# Reading an antibody interface with a sulfur carrier protein

The starting design is an antibody Fv, a pair of heavy and light variable domains, modelled against the strands and loops of the molybdopterin synthase sulfur carrier subunit from Mortierellaceae. All structures and changes in binding described here are predictions, not measurements.

Target sequence: MTQHFKVLYFASAKDASKTDGDKFEWSDNINAEALTKLLLERHPDLAPILKISMFAVNMEYMDQDNSWTVQPGDEVAIIPPVSGG

Starting design: VH: EVQLVQSGAEVKKPGASVKVSCKASGYTFTLHPMHWVRQAPGQGLEWIGGIYILIGEIKYRQKFQGRVTMTADTSTSTVYMELSSLRSEDTAVYYCARDTRFYHGKRTYLTIGVWGQGTLVTVSS VL: DVQVTQSPSSLSASVGDRVTITCRSSQSIDDPYSDNEWSWYLHKPGKAPQLLIYEVDNRASGVPDRFSGSGSGTDFTLTISSLQPEDFATYYCMQKDWITYTFGQGTKVEIK

Here is the predicted structure of the unmutated complex.
């Protein structure tokens, strides 16, 4: 059975990806660095946005230190900083 | 225990605005998106929109775009929905409703699992 | 916009009957990358809606095992195997597409 996780795009990330979300095939050991590579492979225009964005997994902010991995069924939000700041 | 407590019933005239509140308790307010759903007399449930409180992002059903404003106050754990330019067809019970995480094996699902008690808004001349 | 068609709009049944309610999505089964999650809700007058089934076939906590969900692609079904007096209510499916929810129009289950 193929397992998946979801990514939700908000604000400038939605603009750059031109979609509300994507599904990705899940595999073991997808940390923040691996996730970033998957996102850029799917949407190269996310590159400048991901540099300044936070990840939230199931609406909890995550550290950018590769201490966490994506689990099957997770919803990962790409959270750029608010504009005007 | 998770609770969503809404403000009381409102009677409004056409053209006015109404602001309904929804006070959340029993969980970490910012970790769960909040939605508003209404039911007009003799009609089904209708999703109005949702607010992703942690990130400050909002999505409205297109039909309500321009007339609805959703806000959240994290200091009081309260979500608000304001609907302007009211018409008689806006008469409905308005519910706030929270996304809930459900786990099945290793998989996580997010869907509406907790509802407020509802707020009747009556629009009549 | 995703369209959700629920049928029947109403039905009459007796205690003990098997009841089947169906929802159909306008989103095609051949869209493998769409978010296409399904839930079922029970709603009685004067009460808030209650979650019965999430993600097609999972019962929410406290929901009796006479309630079951099934489906794939664009067609999704709620089944009540043996209707009980407390089950006379209006039932709604709900489709989630990423961050947007769409309810079916409802099925009123009435006592015969």
């Amino acid at each position: 059975m193929t397992q998946h996780f979801k990514v939700l795009y908000f604000a400038s990330a939605k603009d750059a990806s031109k979609t509300d979300g994507d599904k990705f095939e899940w595999s073991d050991n997808i940390n923040a660095e691996a996730l970033t590579k998957l996102l850029l492979e799917r949407h190269p225009d996310l590159a400048p946005i991901l540099k300044i964005s936070m990840f939230a997994v199931n609406m909890e902010y995550m550290d950018q230190d590769n201490s966490w991995t994506v689990q099957p069924g997770d919803e990962v939000a790409i959270i750029p900083p608010v504009s005007g700041g | 225990e998770v609770q969503l407590v809404q403000s009381g019933a409102e009677v409004k005239k056409p053209g006015a605005s109404v602001k309904v509140s929804c006070k959340a308790s029993g969980y970490t307010f910012t970790l769960h998106p909040m939605h508003w759903v209404r039911q007009a007399p003799g009609q089904g449930l209708e999703w109005i929109g949702g607010i992703y409180i942690l990130i400050g992002e909002i999505k409205y059903r297109q039909k309500f775009q321009g007339r609805v404003t959703m806000t959240a106050d994290t200091s009081t754990s309260t979500v608000y929905m304001e609907l302007s330019s009211l018409r008689s067809e806006d008469t409905a019970v308005y519910y706030c409703a929270r996304d809930t995480r459900f786990y099945h094996g290793k998989r996580t699902y997010l869907t509406i699992g907790v509802w407020g008690q509802g707020t009747l808004v009556t629009v009549s001349s | 916009d995703v369209q959700v068609t629920q049928s029947p709009s109403s039905l009459s049944a007796s205690v003990g009957d098997r009841v089947t309610i169906t929802c159909r999505s306008s989103q095609s089964i051949d869209d493998p990358y769409s978010d296409n999650e399904w839930s079922w809700y029970l709603h009685k007058p004067g009460k808030a809606p209650q979650l019965l089934i999430y993600e097609v076939d999972n019962r929410a906590s406290g929901v009796p095992d006479r309630f079951s969900g099934s489906g794939s692609g664009t067609d999704f079904t709620l089944t009540i195997s043996s209707l009980q007096p407390e089950d006379f209510a209006t039932y709604y499916c709900m489709q989630k597409d990423w961050i947007t929810y769409t309810f079916g129009q409802g099925t009123k289950v009435e006592i015969k």

Numbering is sequential along each chain and follows no antibody scheme. Binder residues are marked heavy or light.

Heavy P33, Y52, L54 and I55 cover a hydrophobic patch made of target F10, M59, Y61 and I79, while light W98 and I99 lie over target L8. The third heavy loop, CDR-H3, runs past target N58, P72 and E75. Salt bridges join heavy K59 to target D20, light D35 and E37 to target K6, and light K96 to target E75.

Each step makes a substitution in the working design, the best variant so far, and is judged against it.

## 1. Heavy L54I

According to the prediction, heavy L54I makes the binder worse at holding the target. The leucine, in CDR-H2, rests on target M59 and Y61, whereas the variant cannot be placed reliably. Isoleucine is the same size but branches nearer the backbone, so shape may matter here. Leucine stays.

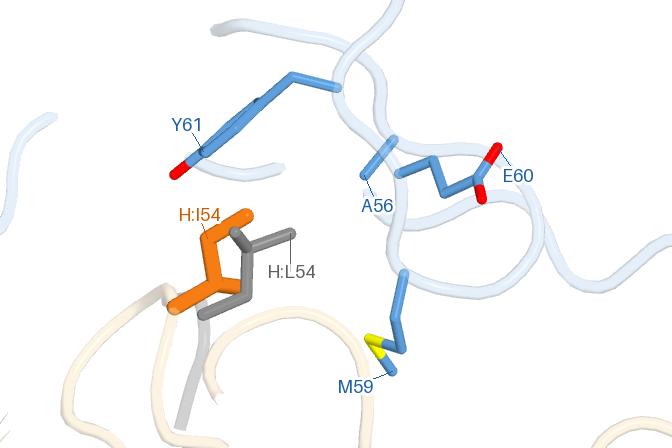
Heavy L54I, with the old side chain in gray, the new one in orange, and target A56, M59, E60 and Y61 in blue. These views use one predicted model apiece and draw its polar contacts as dashes; the description keeps to bonds found in a majority of the models.

## 2. Light E37A

As long as light E37A is included, the binder is expected to underperform the working design. This CDR-L1 glutamate pairs with target K6 but also sits near the like charge of target E75. Alanine can do neither, and no dependable complex emerges. The salt bridge is probably worth more than the repulsion costs, and glutamate is kept.

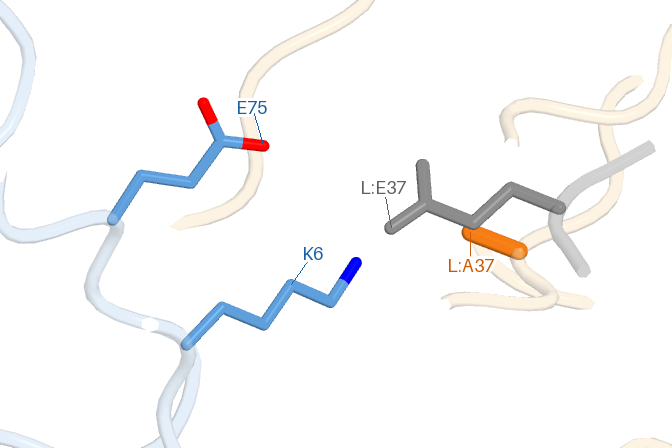
Light E37A with target K6 and E75.

## 3. Heavy E57A

For heavy E57A, the computed result is a loss of binding relative to the working design. Though charged, this CDR-H2 glutamate lies against the ring of target F10, presumably through its methylene groups. Alanine may be too short to do so, but its placement is too uncertain to tell. The substitution is dropped.

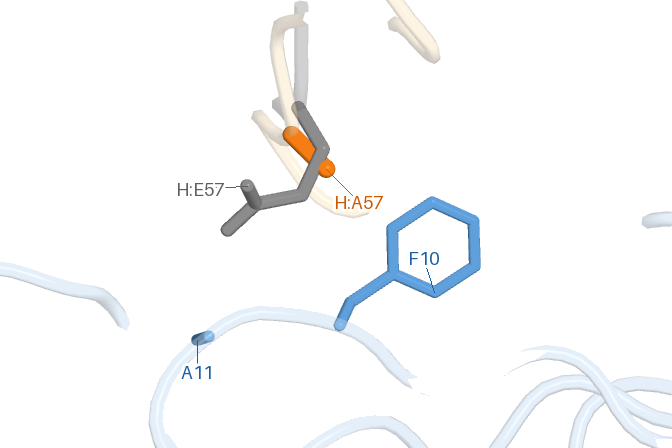
Heavy E57A beside target F10 and A11.

## 4. Heavy E57N

The binder with heavy E57N underperforms the working design in the prediction. Asparagine is polar, but shorter than glutamate and uncharged, and there is no trustworthy model of how it meets target F10. Polarity alone seems insufficient, and glutamate remains.

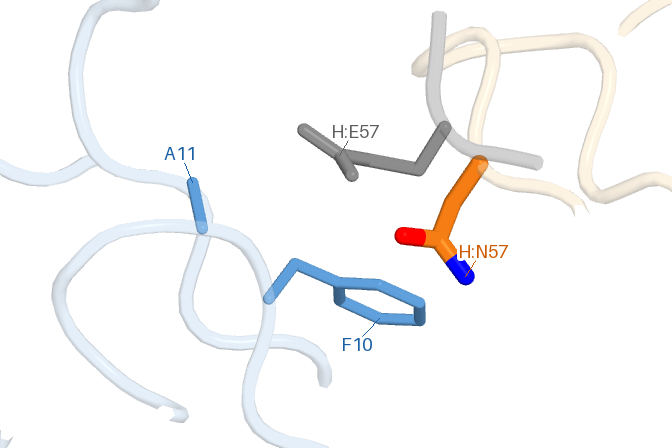
Heavy E57N beside target F10 and A11.

## 5. Heavy E57F

What heavy E57F produces is much weaker predicted binding. An aromatic ring might seem a natural partner for target F10, yet the variant finds no convincing position on the target. With small, neutral polar and aromatic replacements all behind it, glutamate may supply a useful combination of reach, flexibility and charge. It is retained.

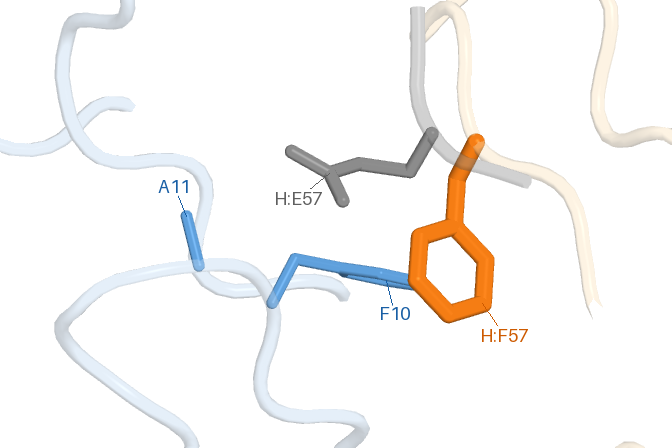
Heavy E57F beside target F10 and A11.

## 6. Light I99E

According to the prediction, light I99E leaves the binder about as good at holding the target. In CDR-L3, isoleucine touches target L8 and F10. Glutamate trades that packing for a salt bridge with target K14, close to the like charge of target D20, while heavy Y52 picks up target L8. Gains and costs appear to cancel, and isoleucine stays.

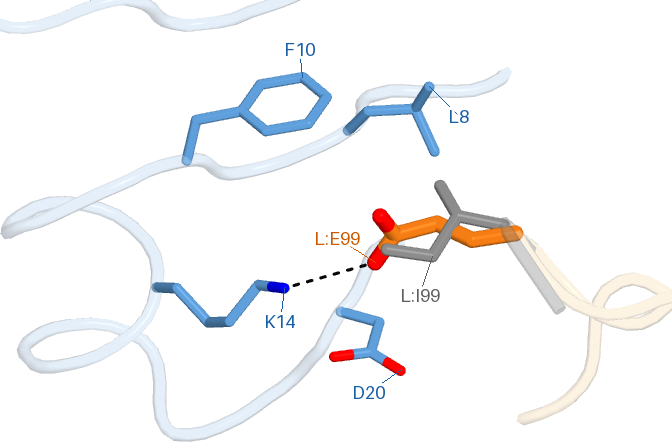
Light I99E among target L8, F10, K14 and D20.

## 7. Heavy T30I

With heavy T30I included, the binder is expected to fall far short of the working design. This CDR-H1 threonine only grazes target M59, and the variant has no reliable bound structure, so contacts do not explain the loss. The threonine hydroxyl may help shape the loop. The working design is unchanged.

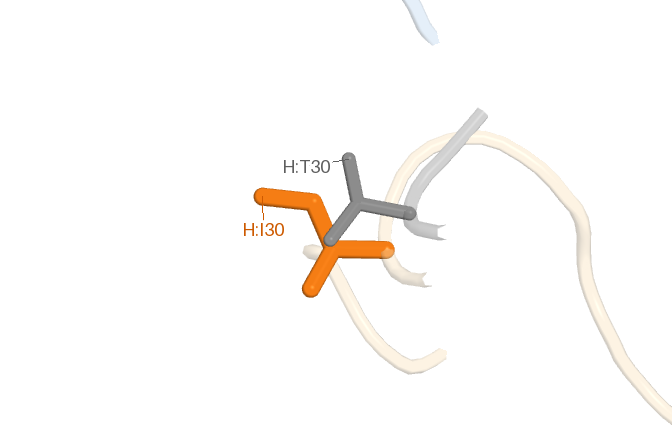
Heavy T30I, with no target residue near enough to be drawn.

## 8. Heavy L110H

When binding is computed for heavy L110H, the result is a large gain over the working design. In CDR-H3, leucine merely leans on target E75. Histidine keeps that contact and adds hydrogen bonds to target N58 and E75. A polar ring plausibly suits this site because it satisfies groups that leucine can only cover. The substitution enters the working design.

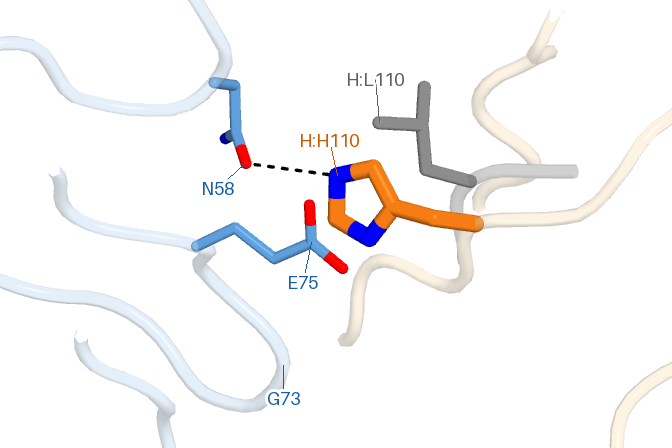
Heavy L110H with target N58, G73 and E75.

## 9. Heavy H110Y

The binder with heavy H110Y is predicted to underperform the working design. Tyrosine contacts target N58 and E75 but, unlike histidine, hydrogen bonds only to the former. Heavy R107 also leaves target P72. The longer side chain may displace the loop, and histidine is kept.

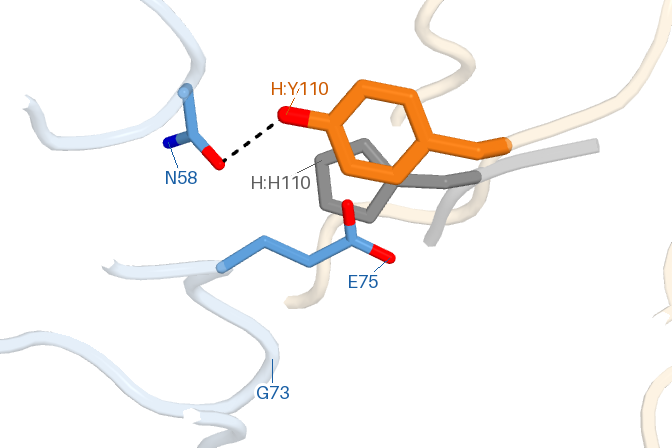
Heavy H110Y with target N58, G73 and E75.

## 10. Heavy H110E

Heavy H110E produces weaker modelled binding. Glutamate holds none of histidine's contacts, while heavy R101 loses target N58 and heavy R107 loses target P72. Repulsion from target E75 is a likely cause, apparently loosening other parts of CDR-H3 as well. Histidine remains.

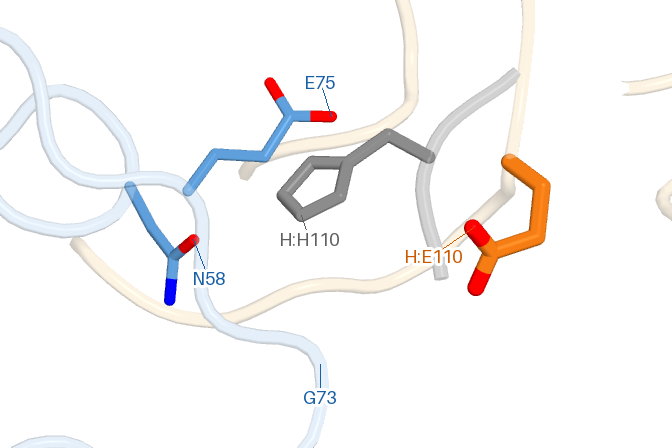
Heavy H110E with target N58, G73 and E75.

## 11. Heavy L31K

According to the prediction, heavy L31K makes the binder better at holding the target. Leucine in CDR-H1 lies against target E60; lysine preserves that packing and adds a salt bridge. Heavy L54 gains contact with target E60 and a backbone hydrogen bond to target Y61, and heavy H110 exchanges its bond to target N58 for one to the backbone of target G73. Charge pairing probably helps, though these shifts may contribute. Lysine is carried forward.

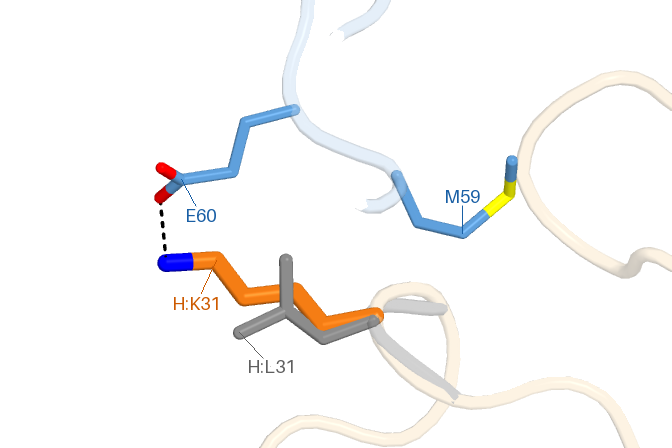
Heavy L31K next to target M59 and E60.

## 12. Heavy T108I

As long as it carries heavy T108I, the binder is expected to trail the working design. Both versions of this CDR-H3 residue touch target G73 and form a backbone-to-backbone hydrogen bond with target P72, so local contacts do not explain the result. Farther off, heavy L54 loses its backbone bond to target Y61, though the connection is unclear. Threonine stays.

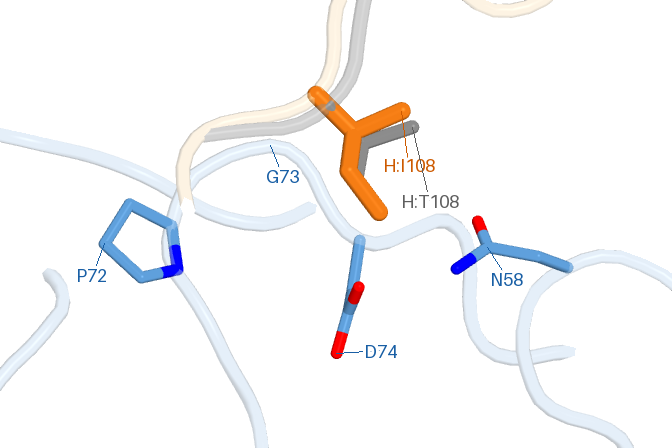
Heavy T108I near target N58, P72, G73 and D74.

## 13. Heavy H110Y

For heavy H110Y, now in the presence of heavy K31, the computed result is a loss relative to the working design. Tyrosine still rests on target E75, but bonds to target N58 in place of histidine's partner, the target G73 backbone. Its second loss suggests that a bond to target N58 is not enough and that the compact histidine ring fits better. Histidine is retained.

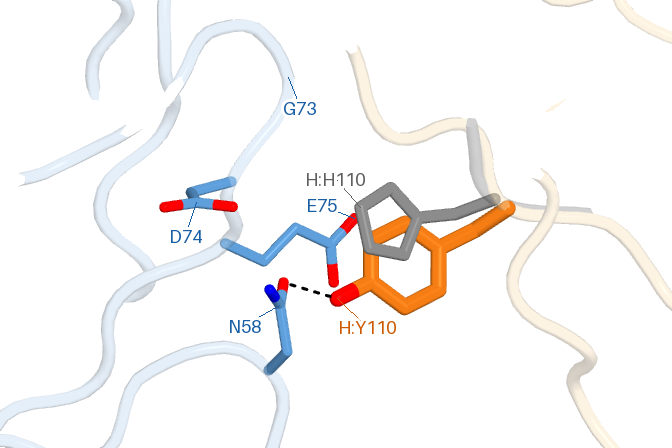
Heavy H110Y near target N58, G73, D74 and E75.

## 14. Light W98L

The binder with light W98L is predicted to outbind the working design. The CDR-L3 tryptophan spreads across target K6 and the stretch from target D20 to K23. Leucine keeps target K6, G21 and K23, gives up the acidic D20 and D22, and touches target L8, which tryptophan by this stage does not. A smaller aliphatic group may settle more comfortably against these strands. Leucine joins the working design.

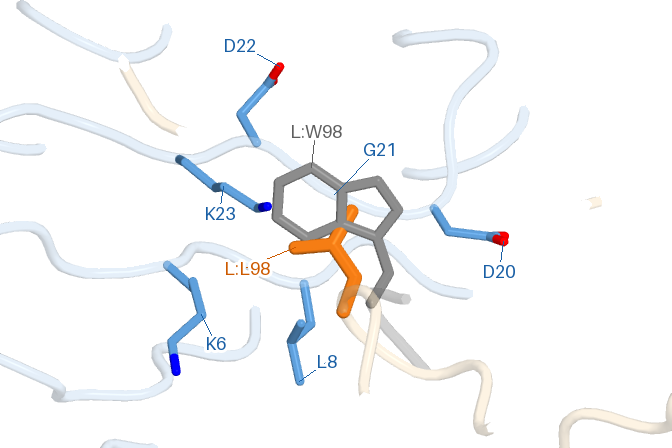
Light W98L over target K6, L8, D20, G21, D22 and K23.

## 15. Light Y33N

What light Y33N produces is essentially unaltered predicted binding. The CDR-L1 tyrosine lies against target H4 and K23, whereas asparagine makes no lasting contact. That packing seems to contribute little, a reminder that a visible contact need not be an important one. With nothing gained, tyrosine stays.

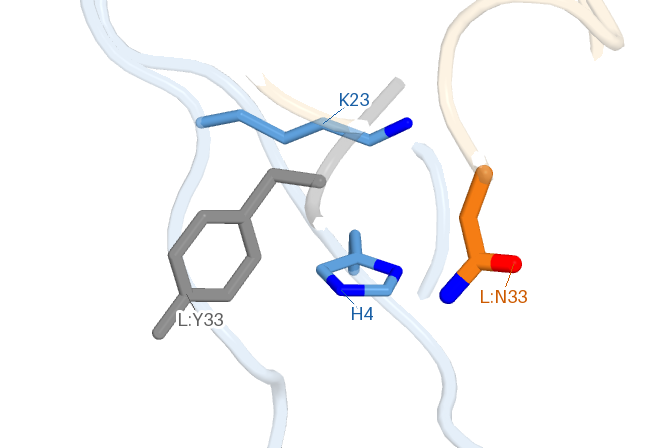
Light Y33N with target H4 and K23, the old binder laid onto the new pose.

## 16. Heavy L54E

According to the prediction, heavy L54E weakens the binder's hold on the target. Leucine touches target M59 and Y61, and glutamate keeps only the latter. A carboxylate is probably a poor match for this hydrophobic surface, especially near target E60. Together with step 1, this suggests that both shape and nonpolar character count. Leucine is kept.

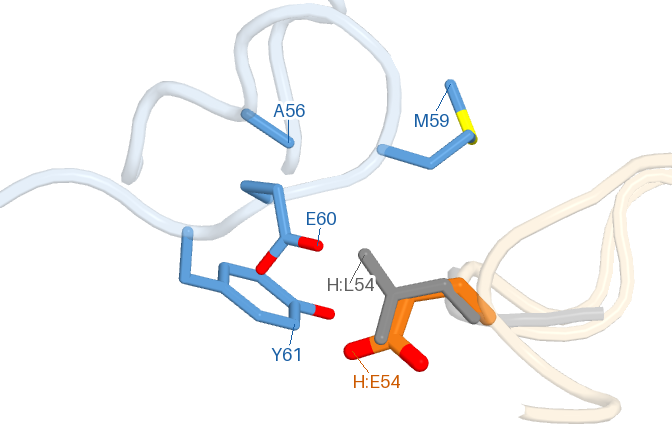
Heavy L54E among target A56, M59, E60 and Y61.

## 17. Heavy I55W

With heavy I55W included, the binder is expected to track the working design closely. Isoleucine in CDR-H2 covers target F10 and I79. Tryptophan also reaches target A56, M59, Y61 and A77, hydrogen bonding to the tyrosine, and new salt bridges appear elsewhere. However, heavy P33 loses target M59 and heavy L54 loses target Y61. The large ring may partly take over surface its neighbours already cover. Isoleucine remains.

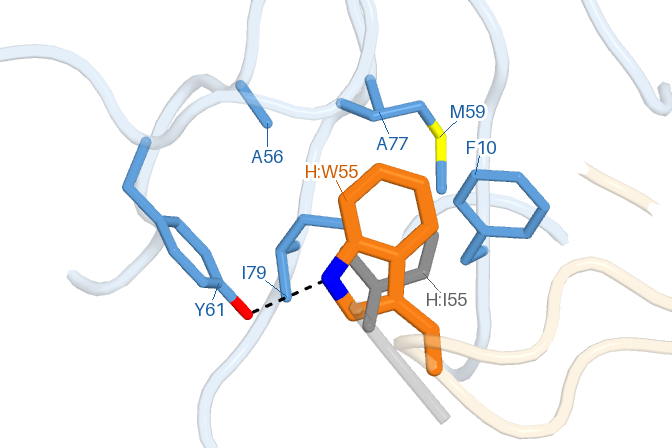
Heavy I55W against target F10, A56, M59, Y61, A77 and I79.

## 18. Heavy R107E

When binding is computed for heavy R107E, the result is approximate parity with the working design. Either side chain at this CDR-H3 position rests on target P72, and glutamate adds a hydrogen bond to target Q3. Tolerance of the reversal suggests that the sign of the charge matters little here. Arginine stays.

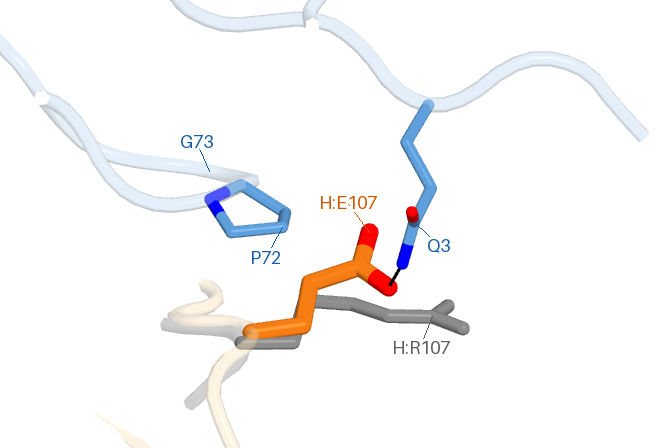
Heavy R107E near target Q3, P72 and G73.

## The final design

The best design of the series carries heavy L31K/L110H and light W98L. Its predicted binding is far better than that of the start, and its interface is modelled with confidence.

Final design: VH: EVQLVQSGAEVKKPGASVKVSCKASGYTFTKHPMHWVRQAPGQGLEWIGGIYILIGEIKYRQKFQGRVTMTADTSTSTVYMELSSLRSEDTAVYYCARDTRFYHGKRTYHTIGVWGQGTLVTVSS VL: DVQVTQSPSSLSASVGDRVTITCRSSQSIDDPYSDNEWSWYLHKPGKAPQLLIYEVDNRASGVPDRFSGSGSGTDFTLTISSLQPEDFATYYCMQKDLITYTFGQGTKVEIK

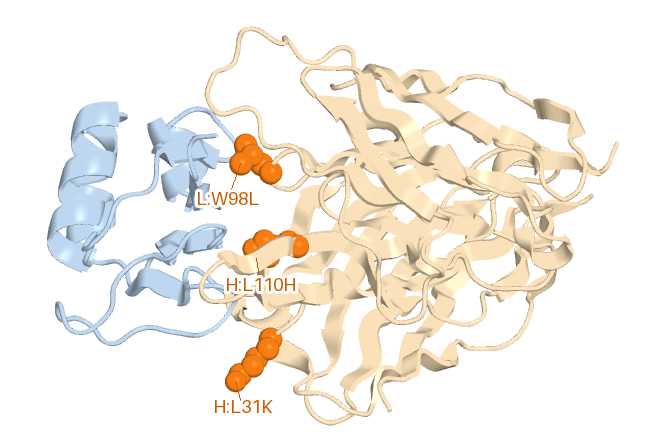
The whole final complex, with the target in pale blue, the binder in pale orange, and side chains that differ from the start as orange spheres.

## What this target wants from a binder

The predictions favor histidine at heavy 110, the source of the largest gain, where it can pack against target E75 and hydrogen bond nearby. Leucine, tyrosine and glutamate all fare worse. They also favor leucine over tryptophan at light 98, and lysine over leucine at heavy 31, although the lysine's salt bridge to target E60 is not among the final model's contacts.

On the hydrophobic patch around target F10 and M59, the favored arrangement keeps leucine at heavy 54, a nonpolar side chain at heavy 55 and glutamate at heavy 57, alongside the untested heavy P33 and Y52. Light E37 is best kept for its pairing with target K6. Light 33 and 99 and heavy 55 and 107 tolerate the replacements tried without benefiting from them.

The predictions argue against isoleucine in place of heavy T30, L54 or T108, against glutamate at heavy 54 or 110, and against assuming that a bulkier side chain helps because it touches more of the target.